Interviewer: The starting design is a 118-residue nanobody against an acyl-CoA thioester hydrolase from Pseudomonadota.

The target sequence is: METLKAVAHPWLCDAMGHMNVRFYTAFFDDASSFFVGGLGGGVDQLADAHLGWADVRHVVEFREEIRSGGLLRVCTRVIKVGRTSLTFQHELTGPCGNLHATMEVVSVMFDLEKRQAVPLPDTIRTAAEHLLSQQVD

The starting binder is: QVQLVETGGGLVQAGGSLRLSCATSGFTISSYAMGWYRQAPGKERELVASIYGFGSTLYADSVKGRFTISRDNAKNTISLEMNSLKPDDTAVYYCNILRYTSSRSDNWGQGTQVTVSS

Computed backbone of the complex, before any changes:
Amino acid sequence: METLKAVAHPWLCDAMGHMNVRFYTAFFDDASSFFVGGLGGGVDQLADAHLGWADVRHVVEFREEIRSGGLLRVCTRVIKVGRTSLTFQHELTGPCGNLHATMEVVSVMFDLEKRQAVPLPDTIRTAAEHLLSQQVD
Amino acid sequence: QVQLVETGGGLVQAGGSLRLSCATSGFTISSYAMGWYRQAPGKERELVASIYGFGSTLYADSVKGRFTISRDNAKNTISLEMNSLKPDDTAVYYCNILRYTSSRSDNWGQGTQVTVSS
């Protein structure tokens, strides 16, 4: 599913006109927020329950450099639904569908009062499992 | 201030249909996962249908194939189309953002009564 549209603005780029790698991660972090928000796990919705997401692992692969002014989109898919964790992958693509980078994320549901990992809420787990069942590899 | 106003309930014979509506204000519904809950006398409130930020919908097994949740972001409304109604569907129906066991706010509307006679 599409989780972000972005532009490789010139101020995100180095002197060679290529987007700096730190902004790939910034776009992926934004995409993560939209993705979990769409599952009912947005910051405001979780805060009332004293819950939050804690990212414990990112694996980034860079495939093709992004030129200044490039139009970008991120698509996100579920990889694995654990008891306390969700694993999902972002794909950052250009306008012709060319793959620029990927990031795999492992994120843990965290009880902010007890300061510990807790099971995914049932509605979030069910939504993520539903998405996983509909995906084609 | 968040407000939730449920309408469209009533008395209907088994096999009949109803369409519930939820008018919301004080927040933008497209930013949240939303649901219809129901509460029968002597029972706990249960989630029967949900609609997620990407348009995916999920249903309790007891209503799957009979109920359809939808969202109109421009009107800030959530709807529940209920077909093939059964006496076991008799309850007060509520809309809300999806809630968790540890959720602390109590932002429920008055609900709308659905009564299905046999």

How does it sit?

Designer: Every structure and binding verdict here comes from computation, not measurement. Numbering is sequential along each chain, with no antibody scheme. The binder's CDR1 loop meets target Q45. CDR2 lies against the target's N-terminal strand and the helices around G38 and A127. CDR3 covers the target's Q45 to H50 stretch and reaches P121 and I124.

Interviewer: Binder S102 touches target A49 and hydrogen-bonds to its backbone. Does S102F hold the target more tightly?

Designer: Seemingly not; its predicted grip loosens greatly. Phenylalanine finds no steady partner, binder Y100 loses target A49, and binder R104 loses its backbone bonds to target D48. The small serine probably steadies this whole stretch of loop.

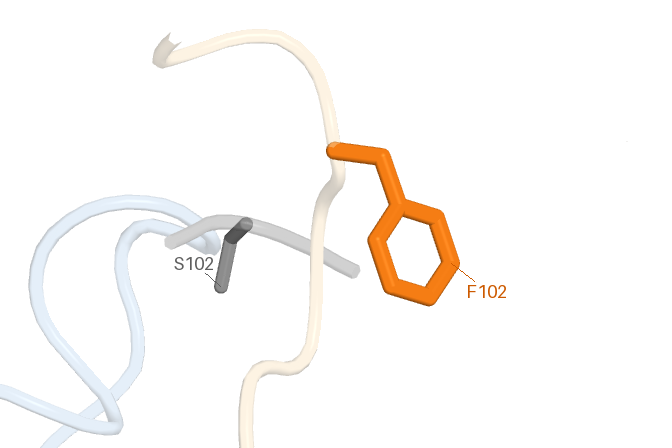
S102F, with the old binder laid onto the new pose, old side chain gray and new orange; target residues, blue elsewhere, are too distant to draw. The close-ups each come from a single predicted structure, whose polar contacts are dashed; the text follows the consensus of the predictions, so the two can differ.

Interviewer: Binder L58 rests on target T126, A127 and H130. Where does L58G stand against the baseline, our best design so far?

Designer: Behind it in predicted binding. Glycine keeps none of those contacts, suggesting that leucine's nonpolar bulk usefully covers this helix.

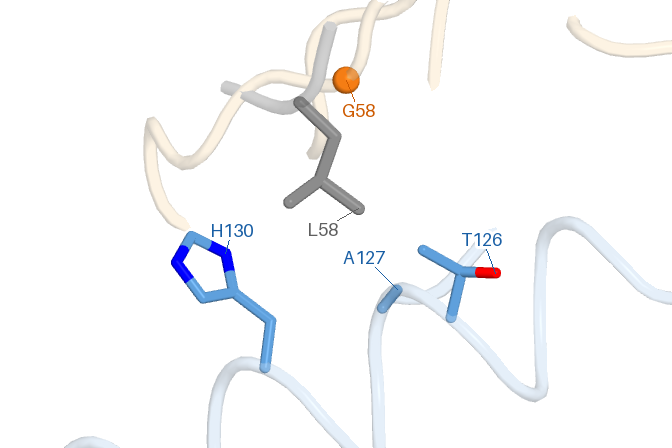
L58G with target T126, A127 and H130.

Interviewer: Binder G53 shares a backbone hydrogen bond with target G38. Does binding get worse or better with G53K?

Designer: Worse, the prediction says. Lysine leans on G38 without that bond, and binder F54 loses target F35. A long side chain may crowd this close approach.

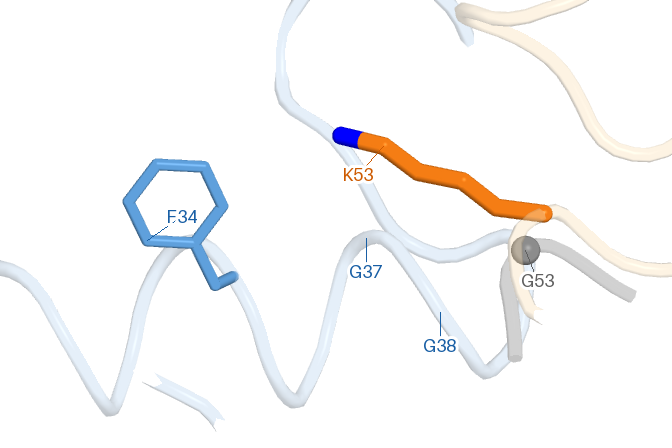
G53K with target F34, G37 and G38.

Interviewer: Binder F54 nestles against target M1, T3, F35 and G38. Does F54Y hold on more tightly?

Designer: Apparently not; its modelled grip loosens. Tyrosine keeps only M1 and G38. Its added hydroxyl may be awkward in this largely nonpolar patch.

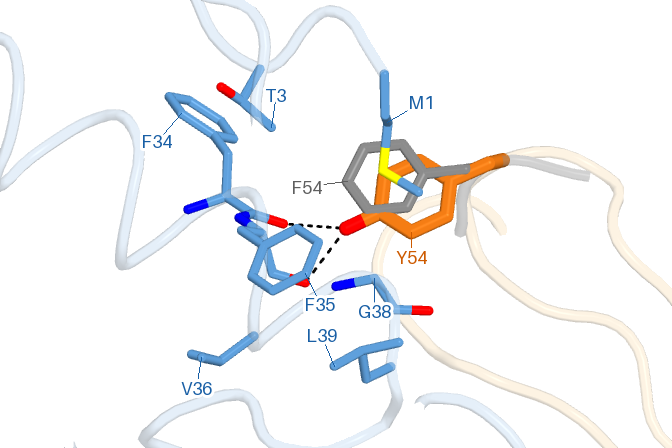
F54Y with target residues including M1, T3, F35 and G38.

Interviewer: Binder A33 hydrogen-bonds to target Q45, and binder G53 to target G38. Binder Y52 touches target G38, L39 and A127 and bonds to T123's backbone. Where does A33G/Y52H/G53R stand?

Designer: Far behind the baseline, as computed. No reliable placement emerges, so contacts cannot explain the drop, and no single change can take the blame.

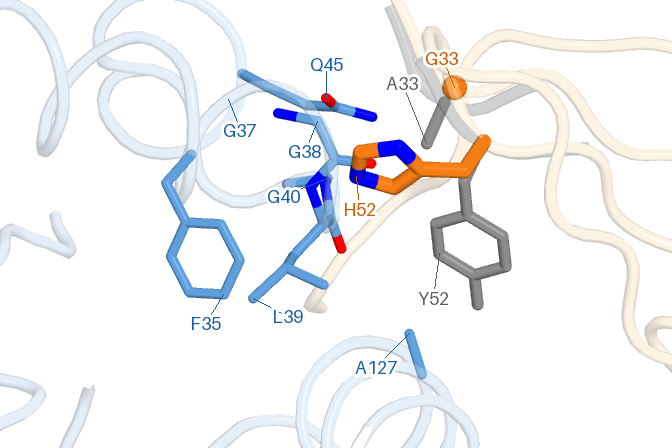
Y52H and A33G, laid onto the baseline's pose, with target residues including G38, L39, Q45 and A127.

Interviewer: Binder Y100 lies among target Q45, L46, A49, P121 and I124, bonding to G40's backbone. Is binding worse or better with Y100H?

Designer: Much worse, by prediction. Histidine keeps G40, P121 and I124 and adds a bond to target T123, but loses Q45, L46 and A49. Binder L98, S102 and R104 each lose a hydrogen bond too. The smaller, more polar ring seems unable to span this pocket.

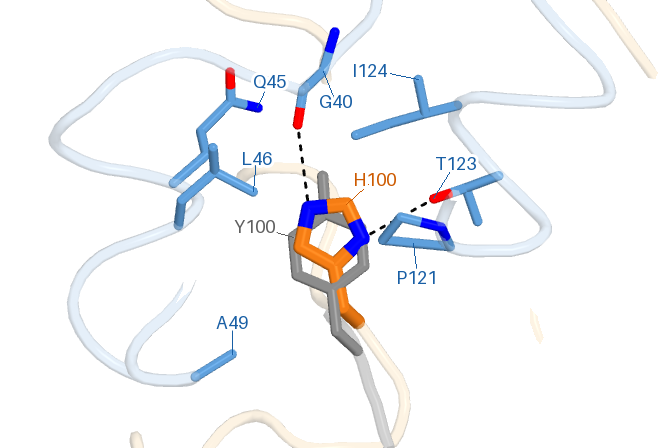
Y100H with target residues including G40, L46, P121 and T123.

Interviewer: Binder Y32 touches target Q45, F54 occupies the patch by target M1, and R104 bonds to target D48, H50 and E113. Does Y32W/F54Y/R104L grip more tightly?

Designer: Seemingly not; the computed hold weakens. Tryptophan adds target G42 and D44, and tyrosine bonds to target F34's backbone, but leucine loses all of arginine's contacts, including the E113 salt bridge. That loss may matter, though F54Y is already unfavorable alone.

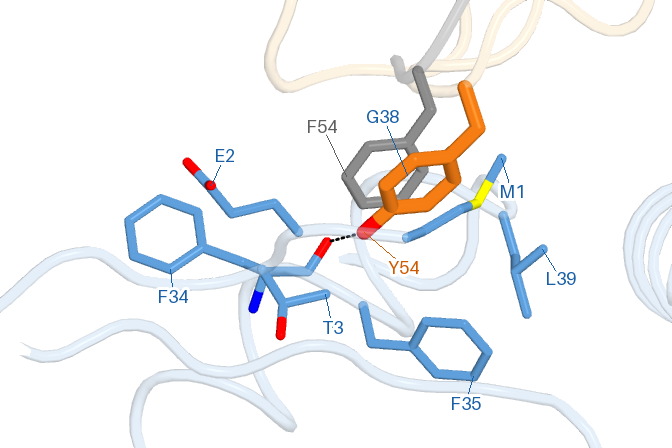
F54Y with target residues including M1, F34, F35 and G38.

Interviewer: Back to binder Y100, between target L46 and P121. Where does Y100N stand?

Designer: Far behind in predicted binding, with no dependable docking. Asparagine is probably too short and polar for those hydrophobic walls.

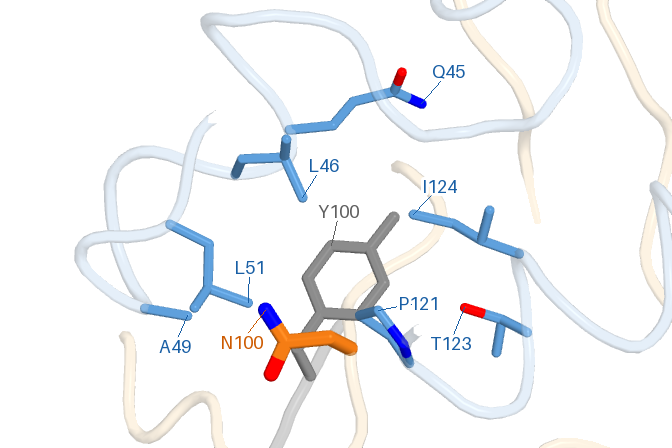
Y100N with target residues including L46, A49, P121 and I124.

Interviewer: Binder Y52 spans target G38, L39, T123 and A127. Does Y52Q make binding worse or better?

Designer: Much worse, in the prediction, and the binder's position becomes uncertain. Glutamine can hydrogen-bond, but its flexible chain may be a poor substitute for a flat ring between two helices.

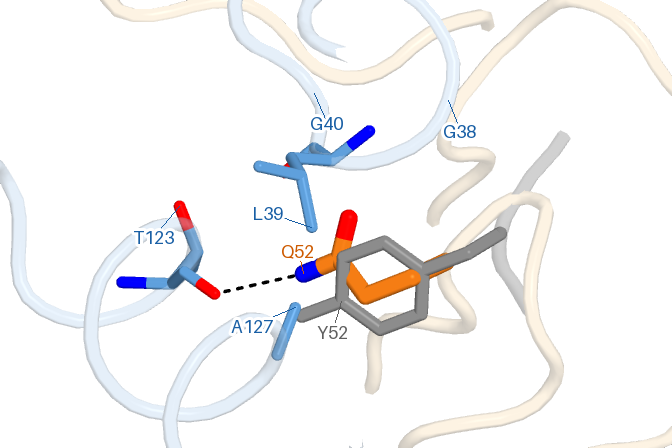
Y52Q with target G38, L39, G40, T123 and A127.

Interviewer: Binder A33 bonds through its backbone to target Q45, while F54 and Y100 fill the sites by target F35 and L46. Does A33P/F54M/Y100F hold more tightly?

Designer: Seemingly not; its expected grip loosens sharply, leaving no trustworthy pose. Proline restricts the backbone and lacks an amide hydrogen, and methionine gives up a ring. Either could hurt, but this variant cannot separate the three changes.

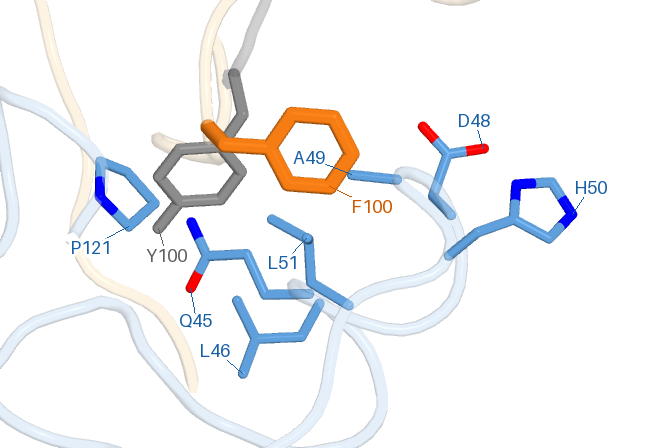
Y100F, laid onto the baseline's pose, with target residues including Q45, L46, A49 and P121.

Interviewer: Y100G removes the binder ring that touches target L46, A49 and I124. Where does that stand?

Designer: Far behind the baseline in modelled binding, again without a convincing placement. Glycine presumably leaves the pocket empty and the loop floppier.

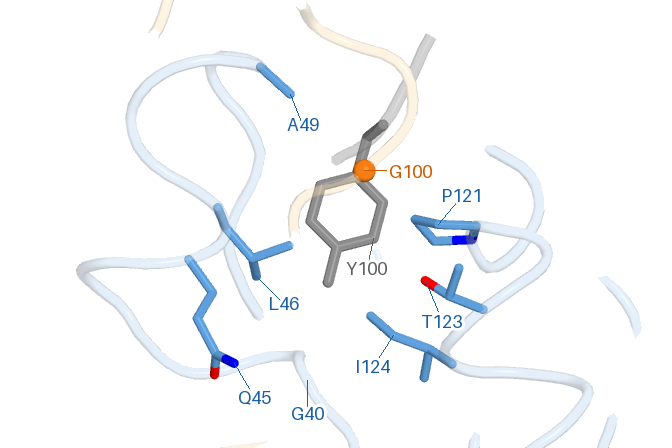
Y100G with target residues including L46, A49, P121 and I124.

Interviewer: Binder I97 and L98 meet target Q45, L98 also touches target T123, and R104 engages target D48, H50 and E113. Is I97F/L98I/R104Y worse or better?

Designer: Binding is predicted to be much worse. Phenylalanine keeps Q45, isoleucine keeps T123 but loses the backbone bond to Q45, and tyrosine only grazes D48. Binder S102 and S105 lose bonds too. Disruption of CDR3's polar network is a plausible cause, though no change is isolated.

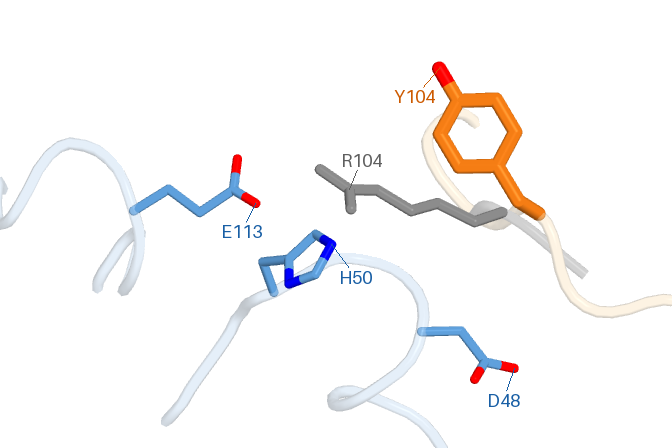
R104Y with target D48, H50 and E113.

Interviewer: Binder Y32 rests against target Q45. Does Y32L hold on more tightly?

Designer: Seemingly not; its predicted grip stays similar. Leucine makes no lasting contact, so tyrosine's touch appears to contribute little. The starting design remains the baseline.

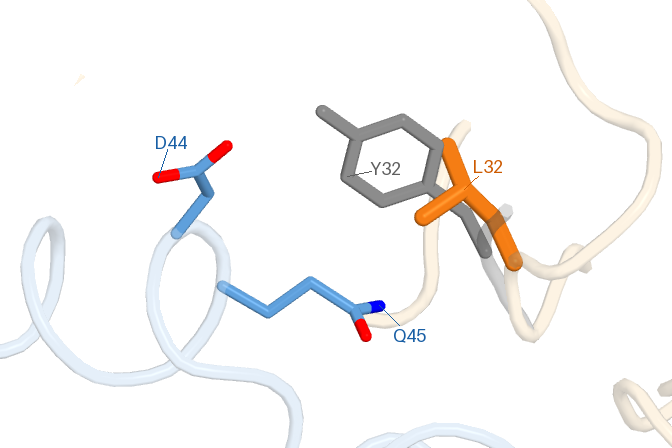
Y32L with target D44 and Q45.

Interviewer: And where does Y32F stand, replacing that same tyrosine beside target Q45?

Designer: Ahead in predicted binding, so it becomes the baseline. Phenylalanine touches target D44 as well as Q45, and binder R99 gains a salt bridge to target D48. Dropping the hydroxyl may let the ring settle better against the helix.

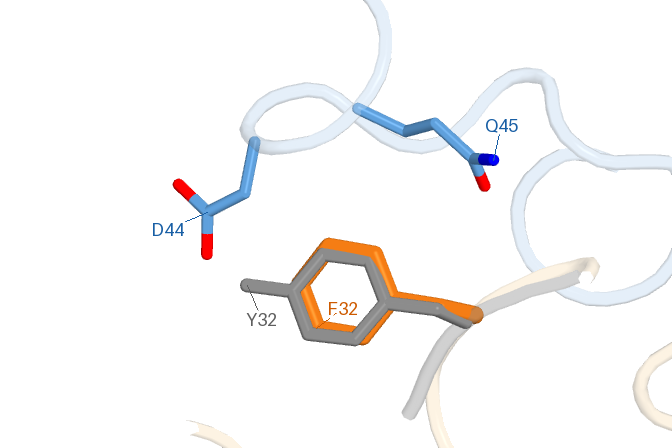
Y32F with target D44 and Q45.

Interviewer: With Y32F in place, binder G53 still shares its backbone bond with target G38. Is binding worse or better with G53A?

Designer: Most likely neither, as modelled, so glycine stays. Alanine only brushes target G37 and G38. The bond thus seems dispensable, which points to bulk or charge as lysine's earlier problem.

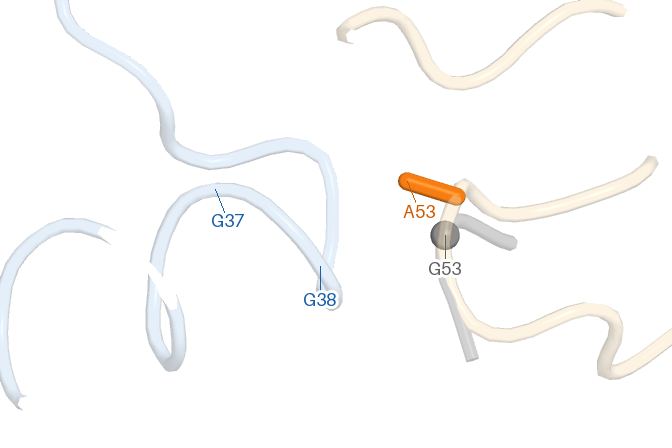
G53A with target G37 and G38.

Interviewer: In this baseline, binder Y100 touches target L46, A49, P121 and I124 and bonds to G40's backbone. Does Y100F grip more tightly?

Designer: Seemingly yes; predicted binding improves, and the change is kept. Phenylalanine gives up the G40 bond but retains the packing and adds target Q45. Meanwhile binder I97 loses Q45 and binder R99 loses its salt bridge. The pocket apparently values a large nonpolar ring over the hydroxyl. That casts suspicion on A33P or F54M in the earlier triple, although its background differs.

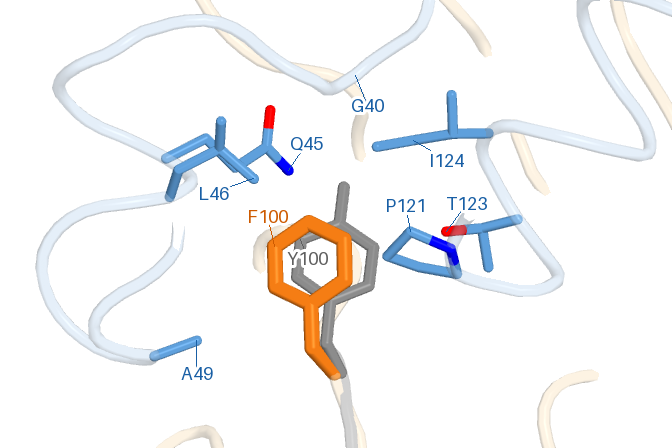
Y100F with target residues including G40, Q45, L46 and P121.

Interviewer: Binder Y52 now touches target L39 and A127 and bonds to T123's backbone. Binder S56 skims target H130 and L131, and binder T101 has no steady contact. Where does Y52H/S56V/T101S stand?

Designer: Ahead of the baseline, by prediction, and all three carry forward. Histidine bonds to target L39's backbone and touches L39, T123 and A127. Valine covers target A127, H130 and L131, while the new serine stays unengaged. Binder F54 gains L131, and binder L58 trades H130 for A127. Fuller nonpolar coverage of that helix may explain the gain, but the credit cannot be divided.

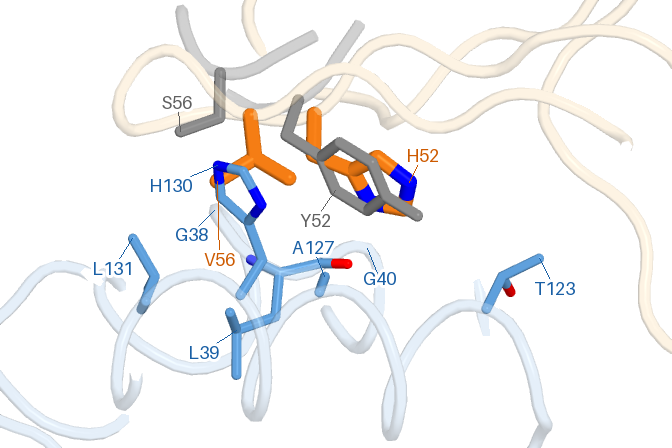
Y52H and S56V with target residues including L39, T123, A127, H130 and L131.

Interviewer: Binder F32 touches target D44 and Q45, F100 fills the pocket by target I124, and S102 bonds to target A49. Is F32I/F100V/S102N worse or better?

Designer: Much worse in computed binding. Isoleucine keeps only Q45. Valine gains a backbone bond to Q45 but no longer reaches I124, and asparagine has no stable partner. Binder H52 and F54 also shed contacts. Losing two rings and the serine bond could all contribute.

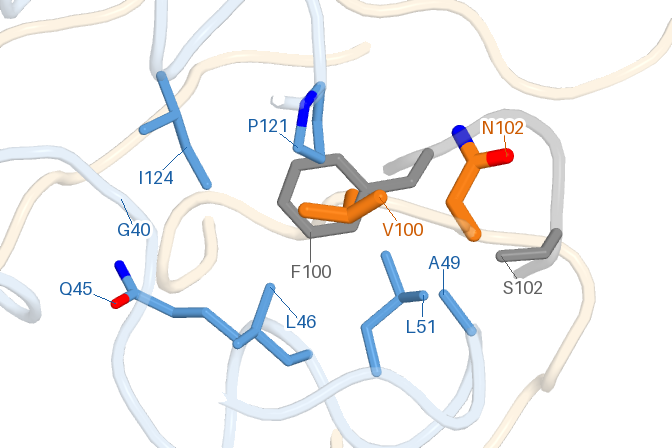
F100V and S102N with target residues including Q45, L46, A49 and I124.

Interviewer: Which design comes out best overall?

Designer: The one carrying Y32F/Y52H/S56V/Y100F/T101S, predicted to bind far better than the start, with a confidently modelled interface.

Its sequence is: QVQLVETGGGLVQAGGSLRLSCATSGFTISSFAMGWYRQAPGKERELVASIHGFGVTLYADSVKGRFTISRDNAKNTISLEMNSLKPDDTAVYYCNILRFSSSRSDNWGQGTQVTVSS

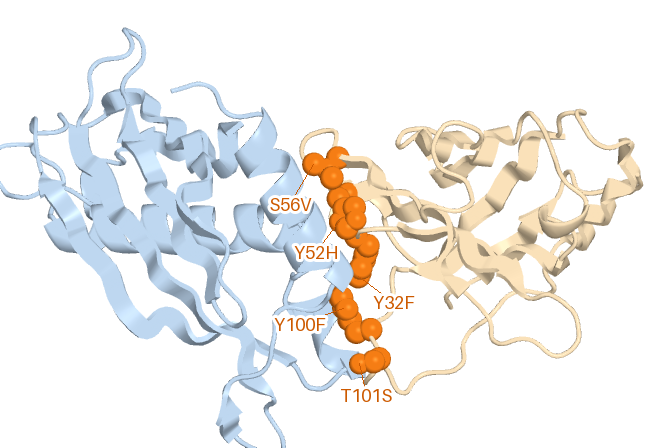
The whole final complex, target pale blue and binder pale orange, with side chains that differ from the start as orange spheres.

Interviewer: What does this target want from a binder?

Designer: The predictions favor phenylalanine over tyrosine at three binder positions: 100, in the pocket lined by target L46, A49, P121 and I124; 54, by target M1 and F35; and 32, against target D44 and Q45. They favor a hydrogen-bonding ring at binder 52 and nonpolar cover for the target's A127 helix from binder L58 and possibly V56.

They also favor keeping CDR3's polar contacts: a small serine at binder 102 for target A49's backbone, and arginine at 104 for target D48, H50 and E113, although the evidence for arginine comes only from combined changes. Binder A33 and L98 supply backbone bonds to target Q45, and binder S105 bonds to target D48.

On the binder, they disfavor small or polar replacements at 100, glutamine at 52, glycine at 58, and bulk at 53 or 102. An extra hydrogen bond does not appear to make up for a poorly filled pocket.